Side-chain substitutions in a minibinder against a GRF-like zinc ribbon protein

The target is a GRF-like zinc ribbon domain-containing protein from Dothideomycetidae.

Target sequence, possibly one domain of the protein: MVSIKHQPLPISPPSTPPGTPTPANPRCPLCGAGNPHLTKYITRTSNRNANAGRPYLRCDPCNRFVTFTDKRGVHEVNPHCQCDKPSRIQVASKHKGRGLHFVCSTGVCKFYEEAKDEAGKISLMDEQMVKQLASLKLI

Starting minibinder, 77 residues: NRNRKIQFLHIEVAINYIKSQQAIEQGKSEEEIQFYKNKAKRTLRKFLKEAEKAGMGDLKKYFSEAALALIEKIKKL

This is the structural model for those sequences.
Amino acid sequence: MVSIKHQPLPISPPSTPPGTPTPANPRCPLCGAGNPHLTKYITRTSNRNANAGRPYLRCDPCNRFVTFTDKRGVHEVNPHCQCDKPSRIQVASKHKGRGLHFVCSTGVCKFYEEAKDEAGKISLMDEQMVKQLASLKLI
Amino acid sequence: NRNRKIQFLHIEVAINYIKSQQAIEQGKSEEEIQFYKNKAKRTLRKFLKEAEKAGMGDLKKYFSEAALALIEKIKKL
């Protein structure tokens, strides 16, 4: 145990009760707006990345997706984002090659990291693979 | 990174299991089916070993019930 020397006036460790919360609130990646400017939506049944029915936030003025609000793809083993929370693994759109990647699970920071194996980044090239991984709650 | 290894192996286990099931469903050769079954089993063994090293041996604390059910399916392959 390390010895602690007293200073002329003891400085209390900051044990600040949350007087005004600074919650980690999701923010639009373009304009930075948080609640209440973000609107909650449900992913349409026509979605082809197995996201149908998932709740998400969008910044309507910027027409930008912000974050899913469920826990799908959020695992303790995932890398932690800059918010020091487990990230979400998800699949990129078909247009972007369906690569697996990690993003901030709360929409607060811009953490992004590709999921890679020994051969390089992991890509889900077919829609059925995406659906089956989603049904297992893995992505 | 320890977490990246476990996450990578976890996803790879699932992908290989799913590929074995897709190969069956699509009528692929027995050799191709068995290749993915064997790969899923090998990757599962590596995953379980790495989880134990990482102090995550109590898998239900760290993984979903669906992931645990998948592990049991692979053990029966």

All structures and effects on binding are computed predictions, plausible guesses rather than measurements.

The first candidate introduces I15L and Y62A into the starting design, which serves as the baseline. Binder Ile15, in the first helix, rests against target Leu124, Met129 and Leu133, while loop residue Tyr62 grazes target Glu76. The pair is predicted to be damaging. Leu15 retains only target Leu133, and Ala62 stays marginal, suggesting that β-branched isoleucine fits this hydrophobic patch better than its isomer.

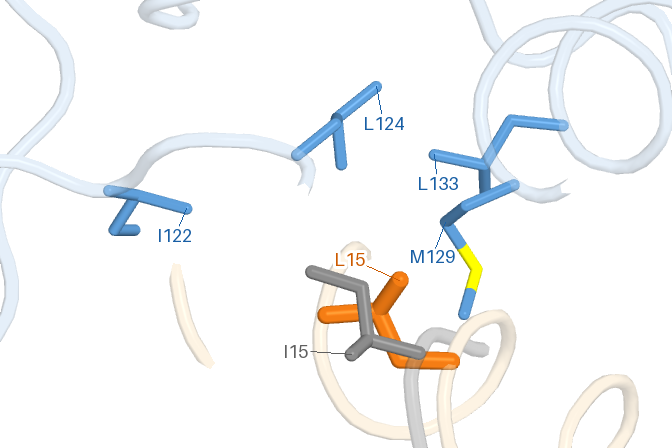
I15L beside target Leu124, Met129 and Leu133, with the old side chain gray, the new one orange and target residues blue. Here and below, any dashes link polar atoms that lie close in one sampled model; only those that persist from model to model count as bonds in the text.

The next candidate combines I18F and K19R, further along that helix. Binder Ile18 contacts target Met129, Gln132 and Leu133, and binder Lys19 leans on the same methionine. It comes out behind in the prediction. Phe18 adds target Leu136, but Arg19 only skims target Ser123 and Met129. The ring's extra reach may not compensate for looser packing next door.

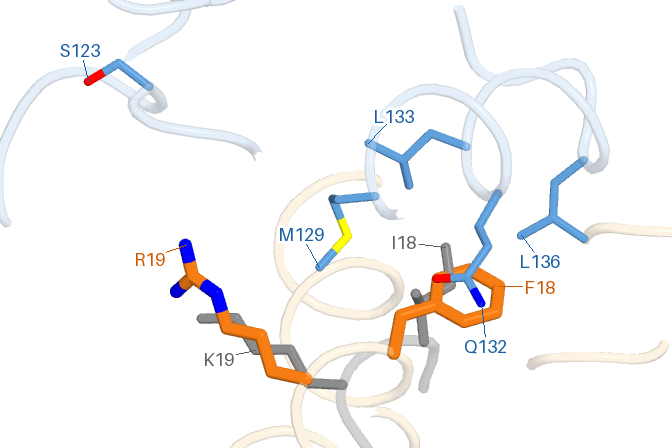
I18F and K19R with target Ser123, Met129, Gln132, Leu133 and Leu136.

F8K and I18L alter binder Phe8, which lies against target loop residues Lys116, Asp117 and Ile122, and binder Ile18, which faces the target helix around Gln132. This combination also falls behind in the prediction. Leu18 keeps the isoleucine's partners, Lys8 holds only target Lys116, and binder Ile15 and Lys19 both lose target Met129. Thinner coverage of that methionine is a plausible cause.

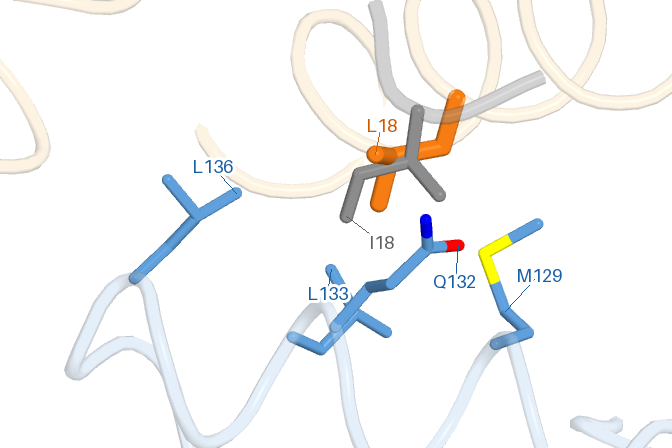
I18L with target Met129, Gln132, Leu133 and Leu136.

H10V and K19L replace binder His10, in faint contact with target Leu138, and the lysine lying on target Met129. The substitutions are predicted to be tolerated, with no clear gain, so the baseline stands. Val10 settles against target Leu138 and Leu19 keeps the methionine contact, which suggests that position 19 contributes through its hydrocarbon portion more than its charge.

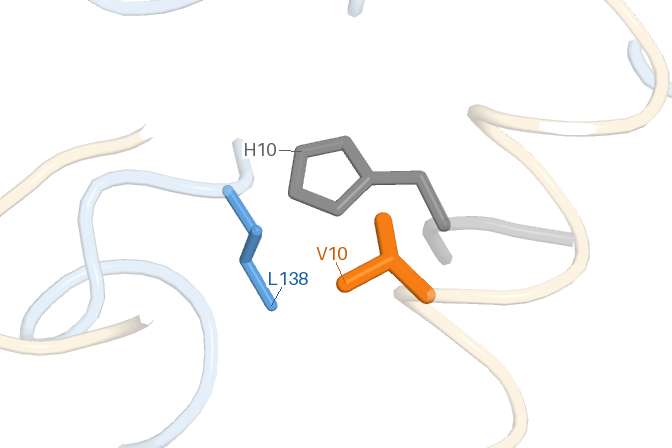
H10V beside target Leu138.

Another candidate pairs I15L with A66I. Binder Ile15 covers target Leu124, Met129 and Leu133, and Ala66, in the binder's third helix, just reaches target Leu136. The result is predicted to be severely damaging. Leu15 again loses target Leu124, while Ile66 meets target Leu136 and Lys137. Since the earlier I15L candidate suffers less, bulk at position 66 may add a penalty.

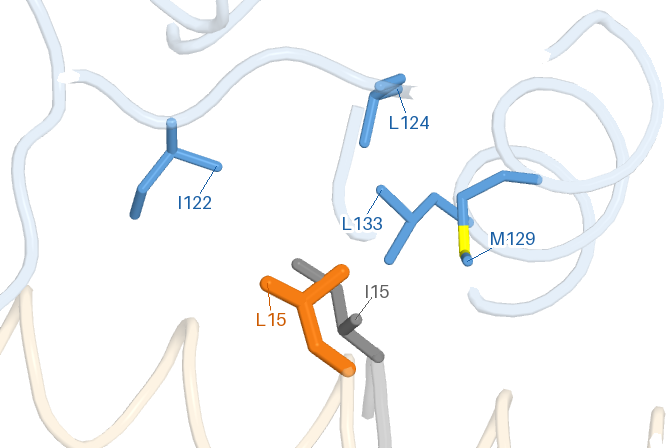
I15L with target Ile122, Leu124, Met129 and Leu133.

I11A and L70V shorten binder Ile11, which sits on target Ile89, and third-helix Leu70, which brushes target Leu136. The candidate comes out behind in the prediction. Ala11 has no steady partner, Val70 remains peripheral, and the binder shifts, its Ile15 losing target Leu133. A large hydrophobic residue at position 11 probably helps seat the helix.

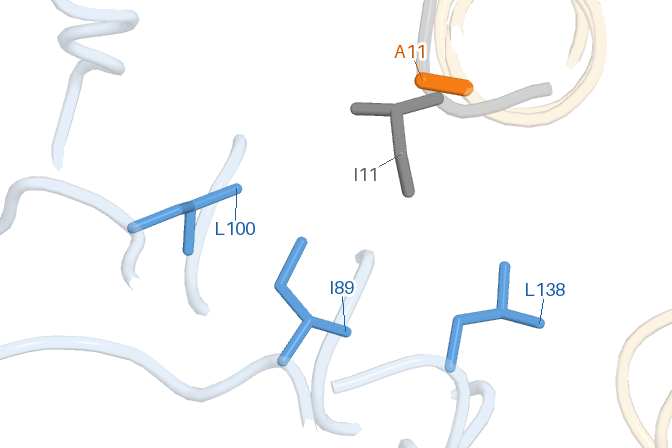
I11A with target Ile89, Leu100 and Leu138.

Q22H and M56R change binder Gln22, hydrogen-bonded to target Gln132, and binder Met56, a loop residue touching target Val77. Together they are predicted to be damaging. His22 makes no stable contact, while Arg56 stays on the valine. The cost could come from disengaging position 22 or from placing a charge beside a nonpolar side chain.

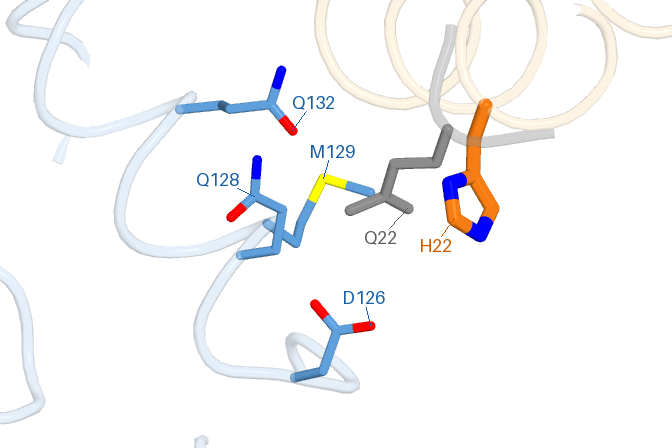
Q22H near target Asp126, Gln128, Met129 and Gln132.

F8K returns with Q22M, replacing the binder's ring on target Lys116, Asp117 and Ile122 and its hydrogen-bonding partner for target Gln132. The prediction puts this candidate level with the baseline, which is retained. Lys8 contacts target Lys116 and Asp117, Met22 finds target Gln128, and binder Ile18 gains target Leu136. Both the ring and the hydrogen bond appear replaceable.

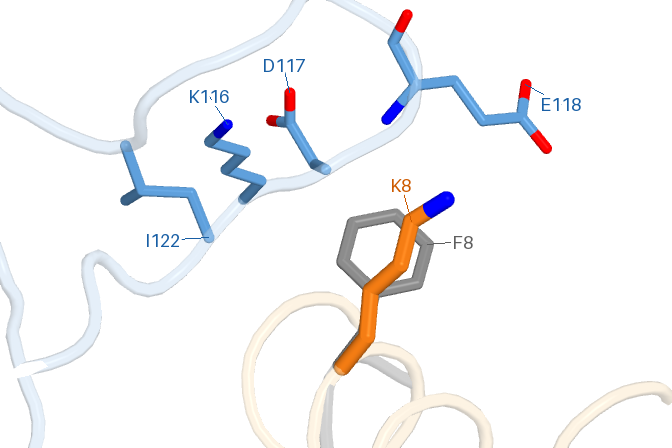
F8K with target Lys116, Asp117, Glu118 and Ile122.

I11M and F63Q act on binder Ile11, against target Ile89, and binder loop residue Phe63, against target Val77. The pair is predicted to be advantageous and enters the baseline. Met11 spans target Ile89 and Leu133, whereas Gln63 hardly reaches the valine. Binder His10 gains target His75, Ile18 gains target Leu136, and Ile15 exchanges target Leu133 for Met125. Long, flexible methionine plausibly fills the hydrophobic site better, although neither substitution is tested alone.

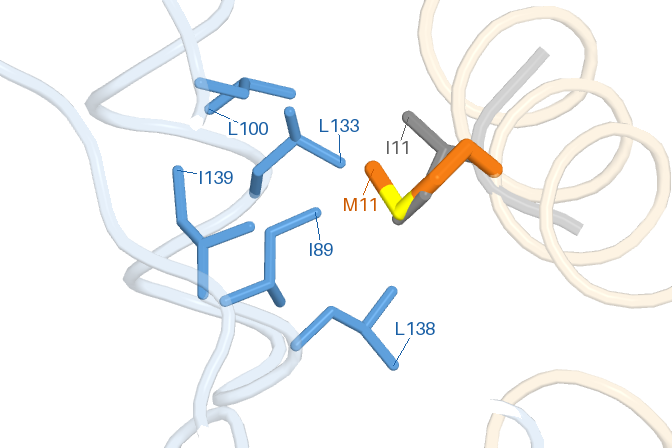
I11M among target Ile89, Leu100, Leu133 and Leu138.

On this baseline, I6M and Q7L replace binder Ile6, touching target Val77, and binder Gln7, touching target Phe102. The candidate comes out far behind in the prediction. Both contacts persist and Leu7 adds target Ile89, but binder Met11 loses that residue and binder His10 leaves target His75 and Val77. Leucine may compete with Met11 for space, and it cannot hydrogen-bond as glutamine can.

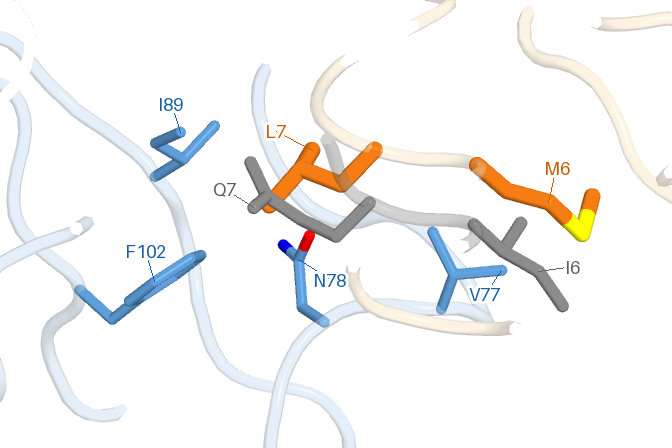
Q7L and I6M with target Val77, Asn78, Ile89 and Phe102.

F8L and L70K modify binder Phe8, now lying along target Asp117 and Glu118, and binder Leu70, at the edge of target Leu138. They are predicted to be damaging. Leu8 moves to target Ala115 and Lys70 meets target Leu136, while binder His10 trades target His75 and Val77 for Leu138. A charge beside the target's leucines may be unfavorable, though the two effects cannot be separated.

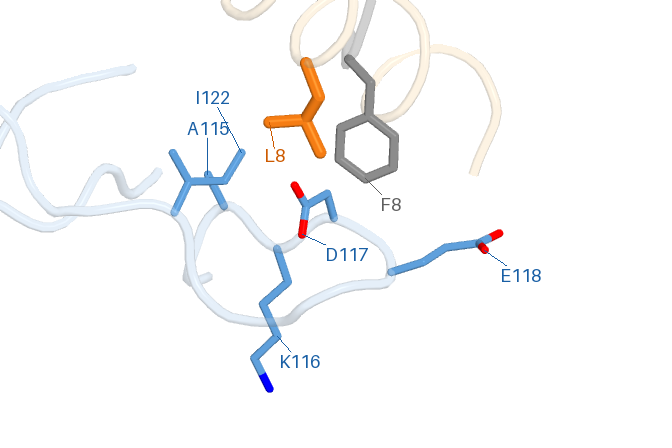
F8L beside target Ala115, Lys116, Asp117 and Glu118.

Y17I and L70A trim binder Tyr17, which rests on target Leu136, and binder Leu70, with its light touch on target Leu138. The prediction places this candidate far behind. Neither new residue holds a target contact, and binder Ile18 also loses target Leu136. Uncovering that leucine is a likely source of the loss.

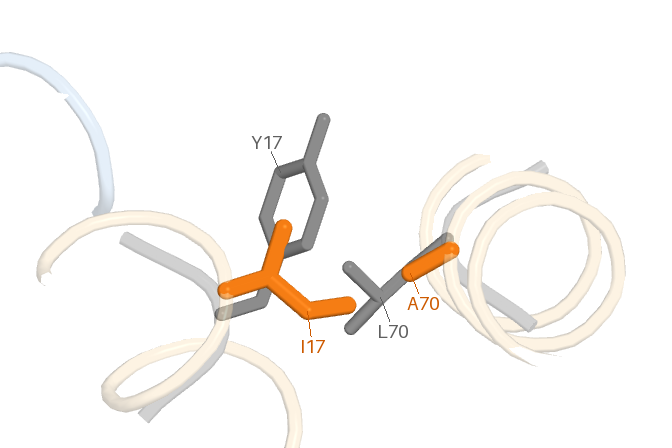
Y17I and L70A, with the old binder laid onto the new pose and no target residue near enough to draw.

A66L and K73Y both fall in the binder's third helix, where Ala66 now contacts target Lys137 and Lys73 grazes target Leu136. They are predicted to be strongly damaging. Leu66 keeps its partner, Tyr73 has no steady one, and binder His10 and Ile15 lose contacts. As with A66I, a larger residue at position 66 may hinder close approach, though both come with a second substitution.

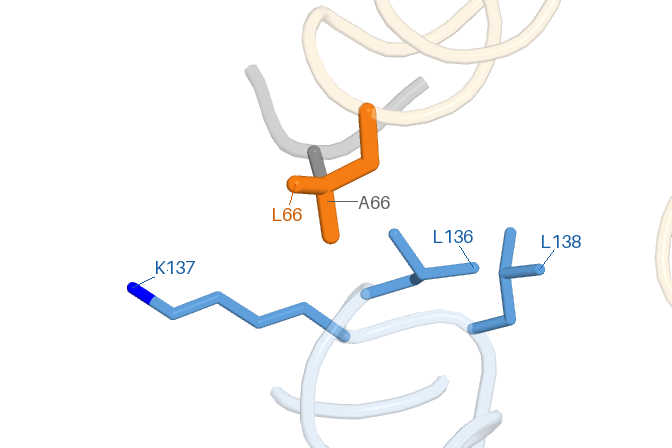
A66L with target Leu136, Lys137 and Leu138.

H10V is next combined with A14S. Binder His10 lies against target His75 and Val77, and binder Ala14 lightly touches target Leu133 and Leu138. This candidate comes out far behind in the prediction. Val10 lacks a stable partner, Ser14 sits much as alanine does, and binder Glu12 approaches the like charge of target Asp117. Because H10V is tolerated in an earlier pairing, suspicion falls on placing a hydroxyl between leucines.

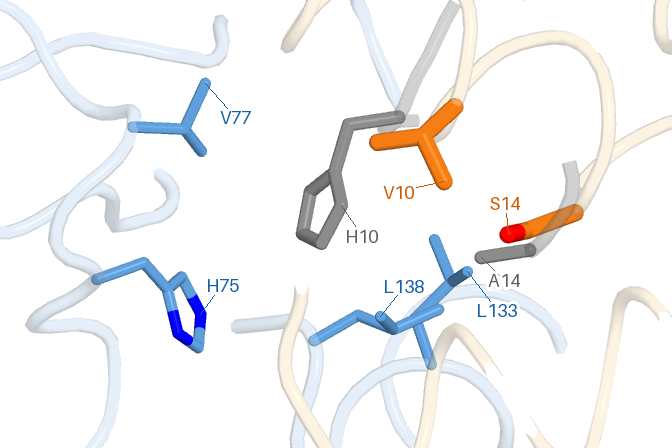
H10V and A14S with target His75, Val77, Leu133 and Leu138.

F8S and H10I remove two rings from the binder, Phe8 on target Asp117 and Glu118, and His10 on target His75 and Val77. The pair is predicted to be highly advantageous and joins the baseline. Ser8 contacts target Ala115 and hydrogen-bonds to the backbone of target Lys116, while Ile10 has no steady contact. Binder Asn3 bonds to the backbone of target Val77 and touches target Pro79, as binder Ile6 and Phe47 release the valine. A small polar residue may let the helix settle into these bonds, but the credit belongs to the pair.

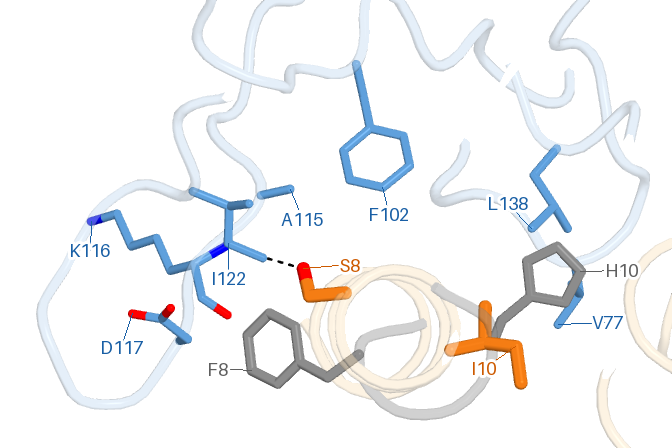
F8S and H10I with target Val77, Ala115, Lys116, Asp117 and Leu138.

E12K and A14K put lysines in place of binder Glu12, close to the similarly charged target Asp117, and binder Ala14, beside target Leu133 and Leu138. The change is predicted to be severely damaging. The binder can no longer be placed reliably, so its contacts cannot be read. Lys12 should relieve repulsion, making a long, charged side chain in the hydrophobic space at position 14 the likelier problem.

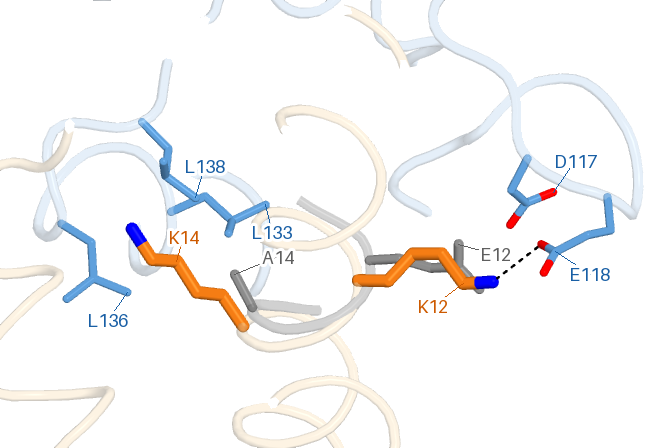
E12K and A14K with target Asp117, Glu118, Leu133, Leu136 and Leu138.

R4W and Q63Y introduce aromatic residues. Binder Arg4 lies across target Pro79 and Phe102 and forms a salt bridge with target Glu113, while binder Gln63 skims target Val77. The candidate comes out behind in the prediction. Trp4 keeps the proline and phenylalanine but loses the glutamate, Tyr63 stays marginal, and binder Asn3 loses its backbone hydrogen bond. These polar losses probably outweigh the contacts gained elsewhere.

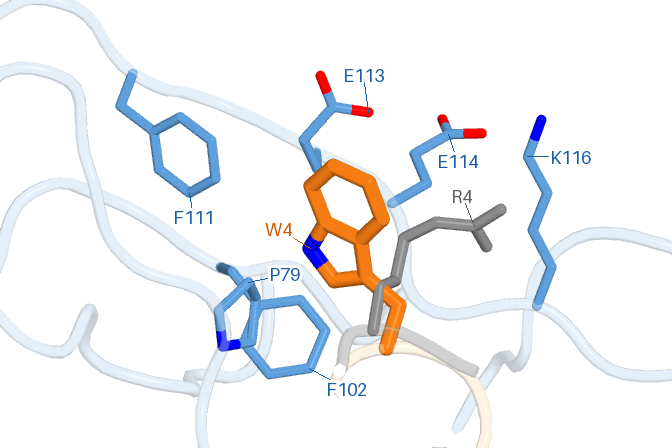
R4W with target Pro79, Phe102 and Glu113.

R4F and S64E replace the same salt-bridging arginine and binder Ser64, a loop residue just within reach of target His75. This pair is predicted to be damaging. Phe4 contacts target Pro79, Phe102, Phe111 and Glu113, and Glu64 hydrogen-bonds to the backbone of target Glu76 and Val77. The added contacts apparently cannot replace the salt bridge, and, as in the tryptophan candidate, binder Ser8 loses target Ala115.

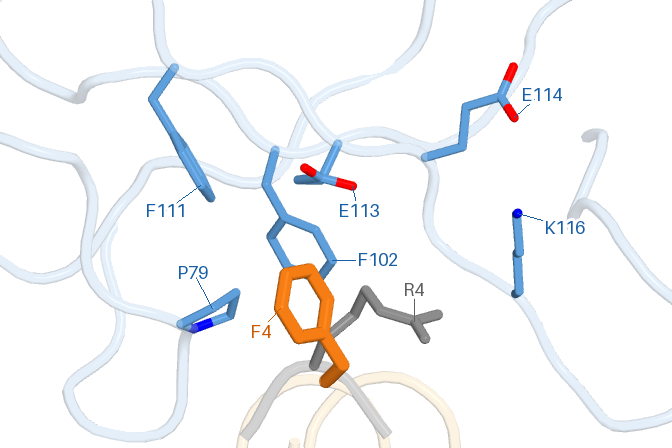
R4F with target Pro79, Phe102, Phe111 and Glu113.

The best design carries F8S, H10I, I11M and F63Q. It comes out far ahead of the starting design in the prediction, with a confidently modelled interface.

Final sequence: NRNRKIQSLIMEVAINYIKSQQAIEQGKSEEEIQFYKNKAKRTLRKFLKEAEKAGMGDLKKYQSEAALALIEKIKKL

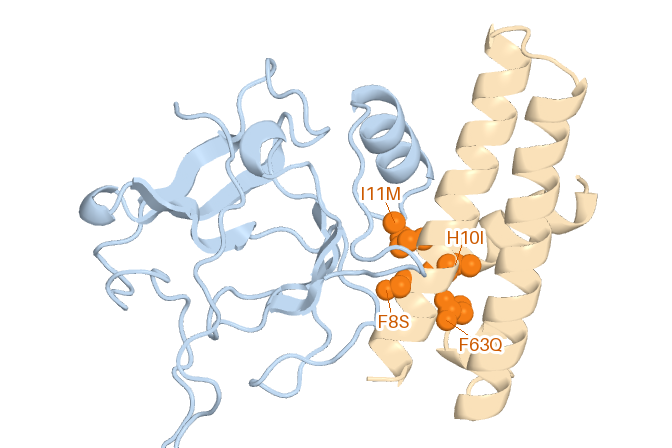
The final complex, with the target pale blue, the binder pale orange and the substituted side chains as orange spheres.

The predictions favor a binder whose first helix offers polar contacts at its start and a hydrophobic face further along. At the polar end, binder Asn3 and Ser8 hydrogen-bond to the target backbone at Val77 and Lys116, binder Gln7 bonds to target Asn78, and binder Arg4 pairs with target Glu113. On the hydrophobic face, a long side chain such as Met11 reaches target Ile89, Leu100, Leu133 and Leu138, while isoleucines at binder positions 15 and 18 together cover target Leu124, Met129, Leu133 and Leu136. From the other helices, binder Lys46 forms a salt bridge with target Glu118, and the small Ala66 fits against target Lys137. Binder positions 10, 19 and 22 appear more permissive, accepting nonpolar residues in some pairings.

Since every candidate carries two substitutions, the cautions remain inferences. Within the binder, the predictions disfavor aromatic replacements for Arg4, leucine at position 7 or 15, alanine at 11, polar or long side chains at 14, bulk at 66, and trimming Tyr17 together with Leu70. Additional contacts alone are a poor guide to predicted binding, especially when they come at the expense of the salt bridge at position 4 or the packing at position 11.